Mutations in a minibinder designed against the endodeoxyribonuclease RusA

The binder covered a surface of Caldicellulosiruptor RusA formed by the N-terminal strand, one face of a helix and the loop that follows that helix. All structures and binding outcomes described here were predicted computationally rather than measured.

Target sequence: MAYFKIEIQTKPVPKARPRLGANGRMYTPKETREFEELIGWTTRSVVRKPIEKPVKVNIDVYSKTRADFDNIAKAILDGLSGVAFIDDRQVVDLRIRKLTPVNCEKIVISIREARSVLKCKTSD

Starting sequence of the 73-residue minibinder: EEEEEVERSFRILVRRGGNIYFLPARYVRDGDDDDDDDLMYSRSEFIIALRALLLYFKRRNFEVLSVRIRMFR

Predicted starting complex, target first:
Amino acid sequence: MAYFKIEIQTKPVPKARPRLGANGRMYTPKETREFEELIGWTTRSVVRKPIEKPVKVNIDVYSKTRADFDNIAKAILDGLSGVAFIDDRQVVDLRIRKLTPVNCEKIVISIREARSVLKCKTSD
Amino acid sequence: EEEEEVERSFRILVRRGGNIYFLPARYVRDGDDDDDDDLMYSRSEFIIALRALLLYFKRRNFEVLSVRIRMFR
Repeated sequence: MAYFKIEIQTKPVPKARPRLGANGRMYTPKETREFEELIGWTTRSVVRKPIEKPVKVNIDVYSKTRADFDNIAKAILDGLSGVAFIDDRQVVDLRIRKLTPVNCEKIVISIREARSVLKCKTSD
Repeated sequence: EEEEEVERSFRILVRRGGNIYFLPARYVRDGDDDDDDDLMYSRSEFIIALRALLLYFKRRNFEVLSVRIRMFR
């Protein structure tokens, strides 16, 4: 089974703070747009065509950022949409973690096809 | 010998506005059943895809400082 992994040594940029109302929708996303473009172009360089099946996405964010993880995930998934997968509805398993930077701030993204339903062991 | 991994990877270092950006990326195939080649570039396709990325950096006024690639198998 194939998977791919990209790493971008940059500070995470959350998708605009627009959860509610017009503020979230109207805000200029220049920094967000550039962040998403970087993710997309980096991904396009190693992924020939979007995965069409369900996917599992892991995101490790090495940063002291105070931005909400859902806003960071949204920016990353938007950067991946149309490139790594067709639509973020294909993401059936998403793990995002905030980790302490060691040398630099970076974002590590790995994606693979979701092959099977995880089997939960009821061991006691 | 189907246990060997297949890899397309790069490490690119770029600069813009006094900031340096390091971008490693890789595609790795586990080397089990590898009959699904649609997601992986051939060697020549990979070079073309990398050139497109470098052109993107040039259009966005990034200075490319270094490029390192690996095409394993």

In the starting model, the binder's second strand paired with the target strand from Y3 to Q9. The binder's helix lay against the target helix around L38 and W41, and a long, acidic binder loop passed target R48 and K49. Each variant was compared with the parent sequence, meaning the best design up to that point, and its mutations were discarded unless noted. All mutations refer to the binder.

The R26Q/Y41L mutations were predicted to boost affinity for the target. In the second strand, Q26 kept the backbone hydrogen bond to target K5 and also rested against that residue, perhaps more easily than a positively charged arginine could. In the loop, L41 still lay against target V46, V47 and R48, but gave up the tyrosine's contact with S45 and its hydrogen bonding to the backbone of R44 and V47. Neither mutation could be credited alone, and the pair became part of the parent sequence.

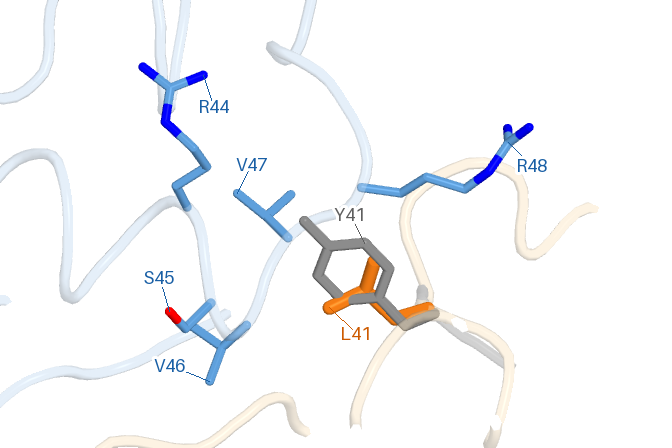
Y41L beside target R44 to R48, with the old side chain in gray, the new one in orange and target residues in blue. The close-ups each come from a single predicted structure, whose polar contacts are dashed; the text counts only contacts that most of the models share.

Our model suggested that P24K greatly enhanced recognition of the target. Both residues made a backbone hydrogen bond with target E7, and the lysine formed no salt bridge to it. Proline lacks an amide hydrogen and fits poorly within a β-strand, so the gain may have come from a more regular pairing edge. Next door, binder L23 gained contact with target T42, although A25 lost contact with target I6. P24K was carried forward.

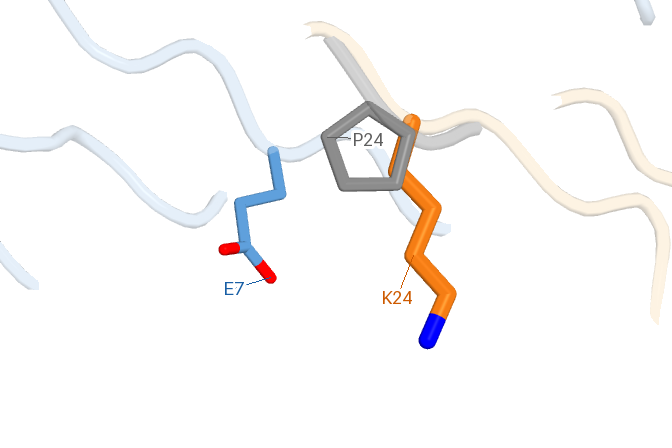
P24K and target E7.

With Q26E/M40A, the binder was predicted to hold the target less firmly. E26 retained the backbone bond to target K5 without forming a salt bridge, and loop residue 40 only grazed target R48 as either methionine or alanine. These contacts did not explain the loss.

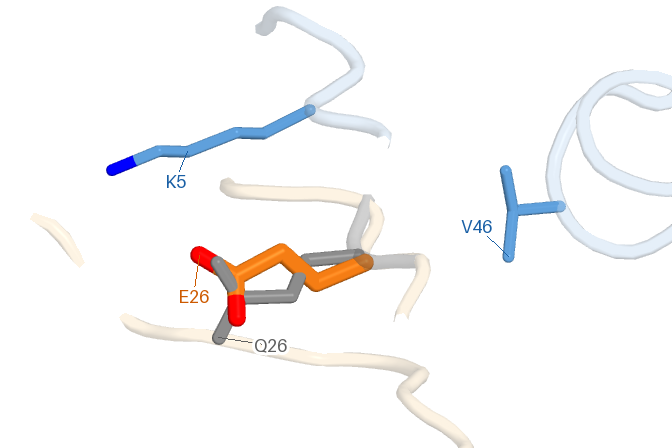
Q26E near target K5 and V46.

Here D38E/L41Y kept predicted binding about steady. The restored tyrosine again hydrogen-bonded to the backbone of target R44 and V47, while E38 kept the salt bridge to target K49 but not the one to R48. Position 41 thus appeared to accept either leucine or tyrosine against the end of the target helix.

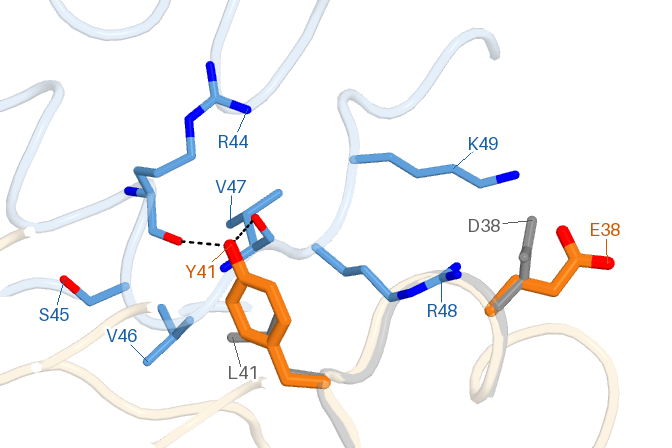
L41Y and D38E alongside target R44 to K49.

The E4T/D32L mutations largely spared predicted affinity. In the parent, E4 near the binder's N-terminus touched target Y3 and hydrogen-bonded to it, whereas threonine made no lasting contact. Loop position 32 had no stable partner before or after. The bond from E4 therefore seemed dispensable.

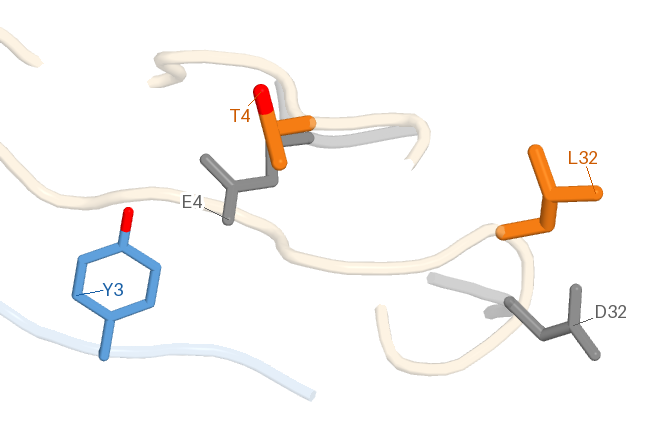
E4T and D32L, with target Y3.

Our model suggested that V28E/L39M severely hindered recognition of the target. E28 still paired with and lay against target Y3, and M39 preserved the leucine's contacts with target F4, K49 and I51 and its backbone bond to R48. Binder E4 lost its hold on Y3, but the preceding variant had tolerated that. One possible cause was the replacement of a strand-favoring valine with a charged residue beside an aromatic ring, although neither mutation was tested alone.

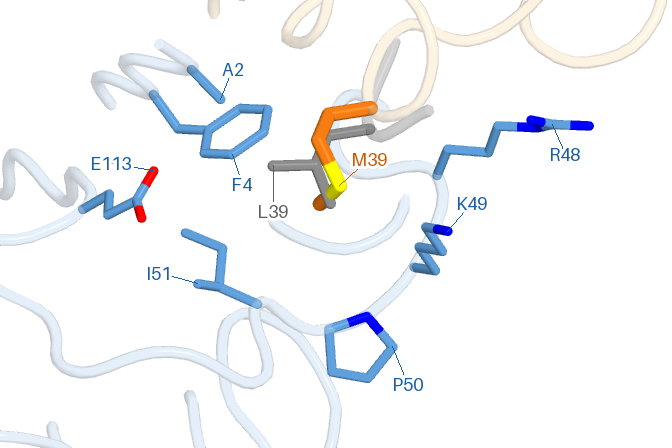
L39M among target F4, R48, K49, P50 and I51.

With L39Y/F46L, the modelled binder held the target less firmly. Y39 reached the same target residues as leucine had, while in the binder helix the smaller L46 withdrew from target S45, which phenylalanine had covered. The salt bridge from binder D38 to target R48 also disappeared. Either extra bulk in the loop or thinner packing between the helices could have been responsible.

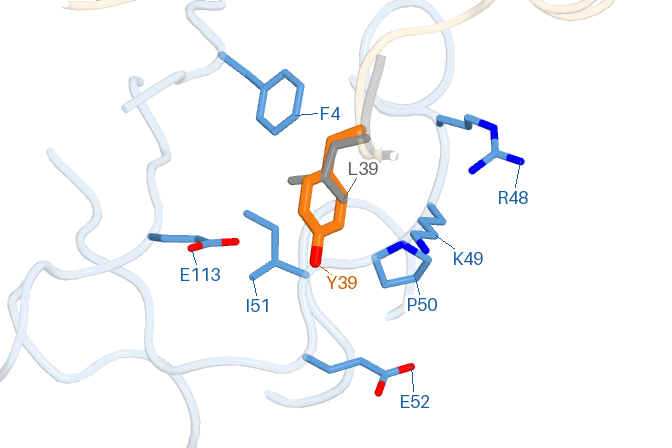
L39Y among target F4, R48, K49, P50 and I51.

Here E4V/E45Y sharply lowered predicted binding, and the variant could not be placed reliably on the target, leaving its contacts unknown. In the parent, E45 of the binder helix formed a salt bridge with target R48, which tyrosine cannot do. Because E4 had already been replaced with little effect, position 45 was the likelier cause.

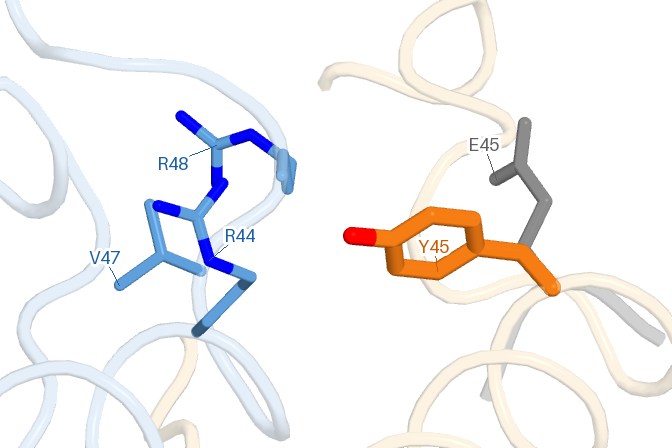
E45Y near target R44, V47 and R48.

The E4L/L53G mutations were predicted to compromise affinity severely. L4 scarcely reached target Y3. In the binder helix, L53 had rested against target W41, and glycine left that large ring without its partner. Contacts shifted elsewhere too, with binder L23 losing target T42. Glycine both removes a hydrophobic side chain and tends to destabilize helices, so L53G probably accounted for most of the loss.

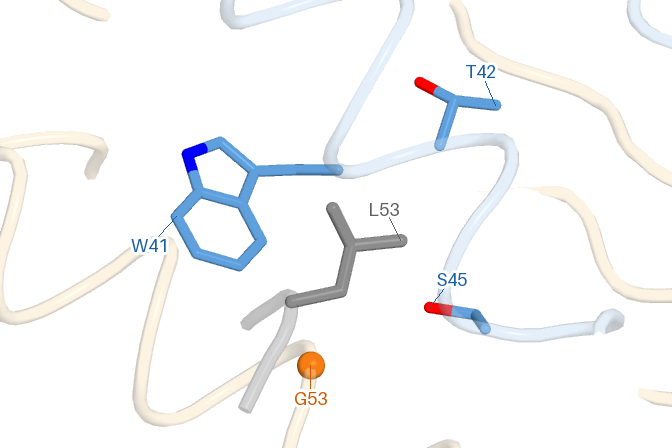
L53G facing target W41, T42 and S45.

Our model suggested that L39N had little effect on recognition of the target. Asparagine kept the backbone bond to target R48 and the contact with F4, and exchanged the leucine's packing against K49 and I51 for a hydrogen bond to the K49 backbone. This loop position evidently did not require a hydrophobic residue, perhaps because the new bond offset the lost packing.

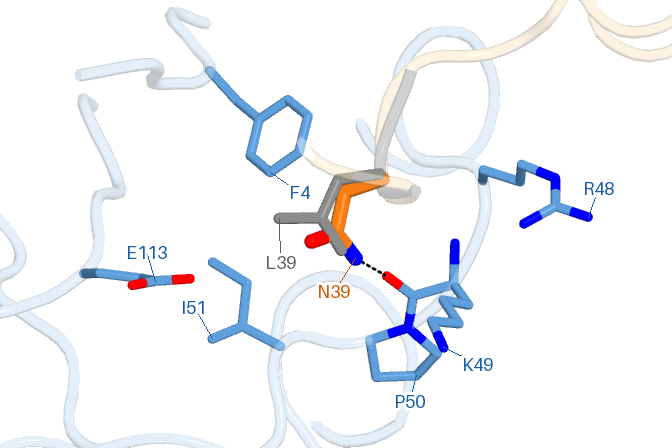
L39N among target F4, R48, K49 and I51.

With D38E alone, the binder was expected to hold the target about as firmly. The longer acid stayed against target K49 and kept that salt bridge, but lost both the hydrogen bond and the salt bridge to target R48. Those links from the loop apparently contributed little.

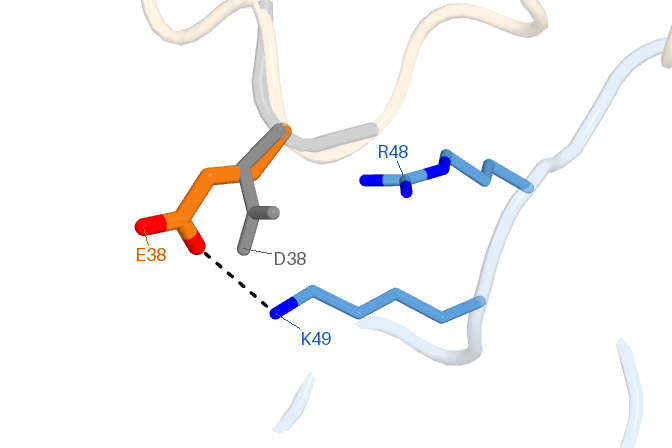
D38E beside target R48 and K49.

Here D34G left computed binding essentially unchanged. The aspartate, in the binder's acidic loop, had only brushed target M1, and glycine had no consistent target partner. The neutral outcome suited a position on the fringe of the interface.

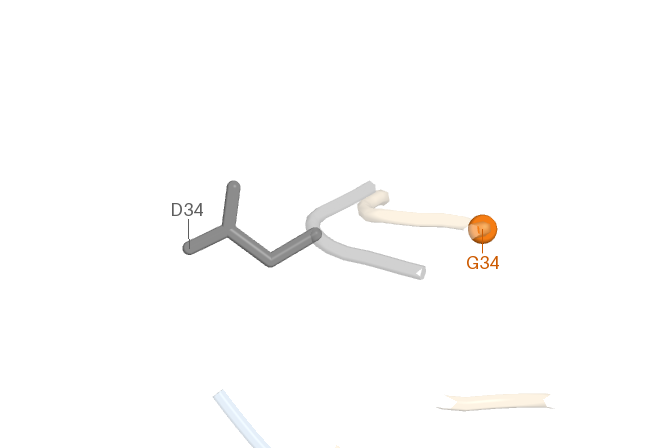
D34G, with the old binder laid onto the new pose and no target residue close enough to be drawn.

The M40R/F57A mutations strongly compromised predicted affinity. Residue 40 remained in only glancing contact with target R48. In the binder helix, F57 had covered target L38, whereas alanine no longer reached the target, and binder L23 also lost target T42. Loss of hydrophobic packing around target L38 was the more plausible cause, although a contribution from the added positive charge could not be excluded.

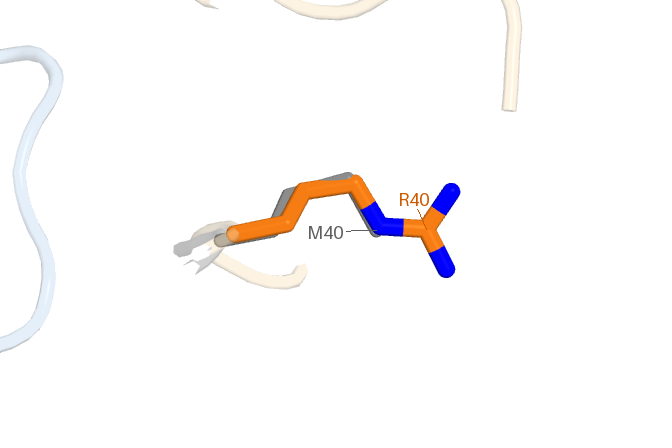
M40R, with no target residue close enough to be drawn.

Our model suggested that D38K/A52M did not appreciably affect recognition of the target. Reversing the charge at position 38 removed its salt bridges to target R48 and K49, and the lysine made little contact with either. In the binder helix, M52 stayed at the margin of target W41, as alanine had. The result further suggested that the loop needed no acid at position 38.

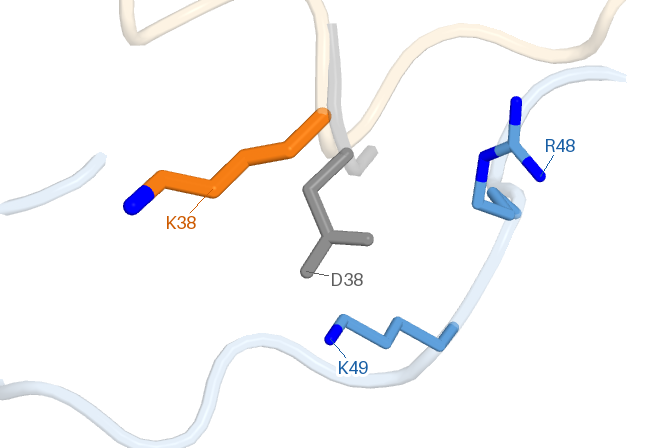
D38K beside target R48 and K49.

With L39F/R60Y, the binder held the target less firmly in the prediction. F39 kept the leucine's contacts and added target P50. In the binder helix, Y60 relieved the proximity of R60 to the like-charged target R33 but forfeited the salt bridge to target E37, and binder L23 lost target T42. The missing salt bridge may have mattered, but this was also another unfavorable pair with an aromatic residue at position 39.

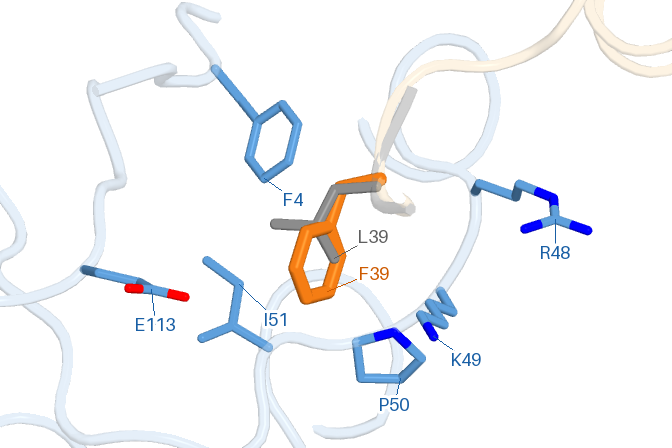
L39F among target F4, R48, K49, P50 and I51.

Here F22R/D38P raised predicted binding. In the second strand, R22 kept its pairing and packing with target Q9 and added a further hydrogen bond involving the backbone. Nearby, binder I20 bonded to Q9, K24 settled against target E7 and A25 regained target I6. P38 kept a backbone hydrogen bond to target R48 but had no salt bridges. Earlier changes at position 38 had been neutral, which pointed toward closer strand pairing as the cause, although proline might also have stiffened the loop. Both mutations entered the parent sequence.

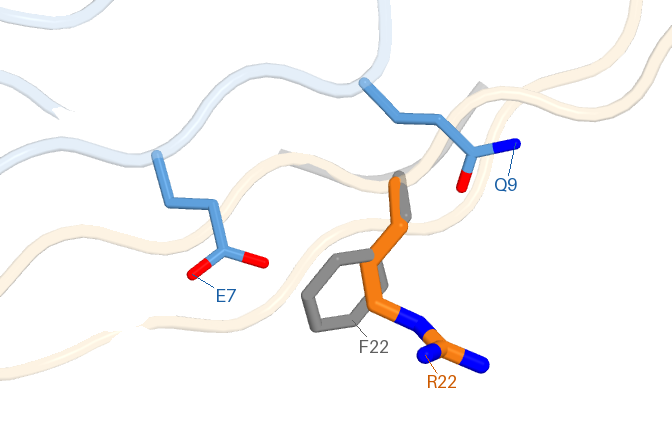
F22R beside target E7 and Q9.

The L53M mutation was predicted to compromise affinity greatly. Methionine still lay against target W41 and additionally reached S45, yet binder L23 lost target T42 and A25 lost target I6. The longer, more flexible side chain may have disturbed the seating of the neighboring binder strand. Together with the glycine variant, this suggested that the site depended on the shape of leucine as well as its hydrophobicity.

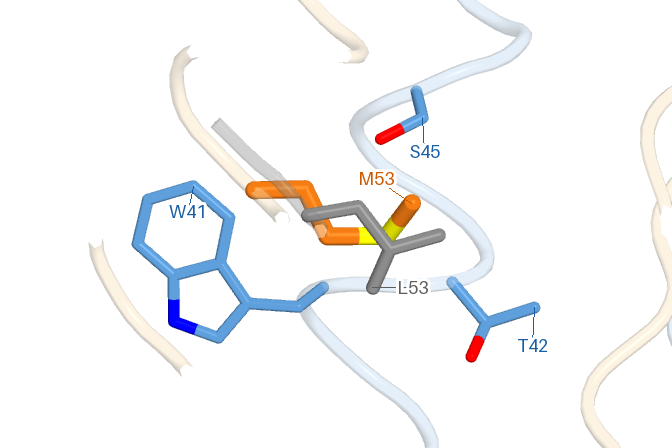
L53M facing target W41, T42 and S45.

Our model suggested that F10L/L23E drastically hindered recognition, and it gave no dependable arrangement of the complex. In the parent, F10 of the binder's first strand covered target T42, S45 and V46, while L23 nestled among target I8, L38 and T42. Shrinking one side chain and charging the other probably disrupted this largely nonpolar patch, although their separate effects were unknown.

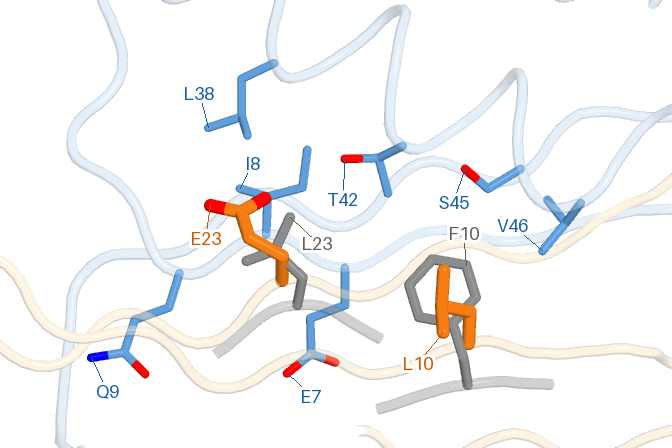
L23E and F10L, laid onto the earlier design's pose, with target I8, L38, T42, S45 and V46.

With E4M/K24G, the binder was predicted to hold the target less firmly. M4 made closer contact with target Y3 than the glutamate had. G24 kept the backbone bond to target E7 but had no side chain to lay against it. Glycine, like proline, is a poor strand former, so this loss and the earlier gain from P24K both fitted a preference for a strand-compatible residue at position 24.

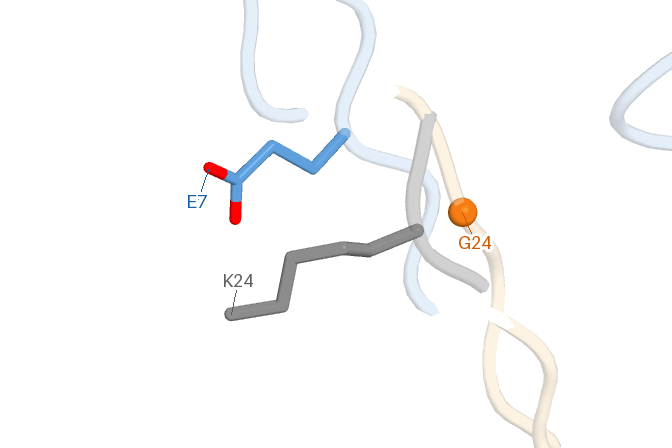
K24G and target E7.

The best design overall was the F22R/D38P variant, which carried F22R/P24K/R26Q/D38P/Y41L relative to the start. It was predicted to bind far better than the starting design, and its interface was modelled with confidence.

Final sequence: EEEEEVERSFRILVRRGGNIYRLKAQYVRDGDDDDDDPLMLSRSEFIIALRALLLYFKRRNFEVLSVRIRMFR

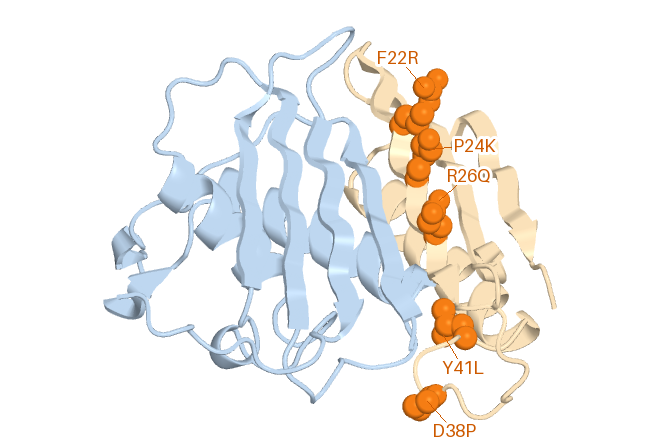
The final complex, with the target in pale blue, the binder in pale orange and side chains that differ from the start as orange spheres.

The predictions favored a binder that offers a regular β-strand to target Y3 through Q9, pairing through binder positions 22, 24, 26 and 28. Arginine, lysine, glutamine and valine, respectively, served there. Replacing proline at position 24 gave the clearest gain, while variants with glycine at 24 or glutamate at 26 or 28 fared worse, each alongside another mutation.

They also favored closely fitted hydrophobic side chains over the target helix: binder F10 against T42, S45 and V46, L23 against I8, L38 and T42, L53 against W41, and F57 against L38. The evidence was most direct for L53, where even methionine was costly, and elsewhere came from paired mutations that shrank or charged these residues. With the same caveat, the predictions supported keeping binder F46 against target S45, an acid at 45 for target R48 and a base at 60 for target E37.

Binder positions 4, 32, 34, 38 and 52 tolerated substitution, and position 41 accepted leucine or tyrosine. At position 39, which bonded to target R48 through its backbone, the predictions favored leucine or asparagine, and the bulkier or longer residues tried there appeared only in variants predicted to bind less well.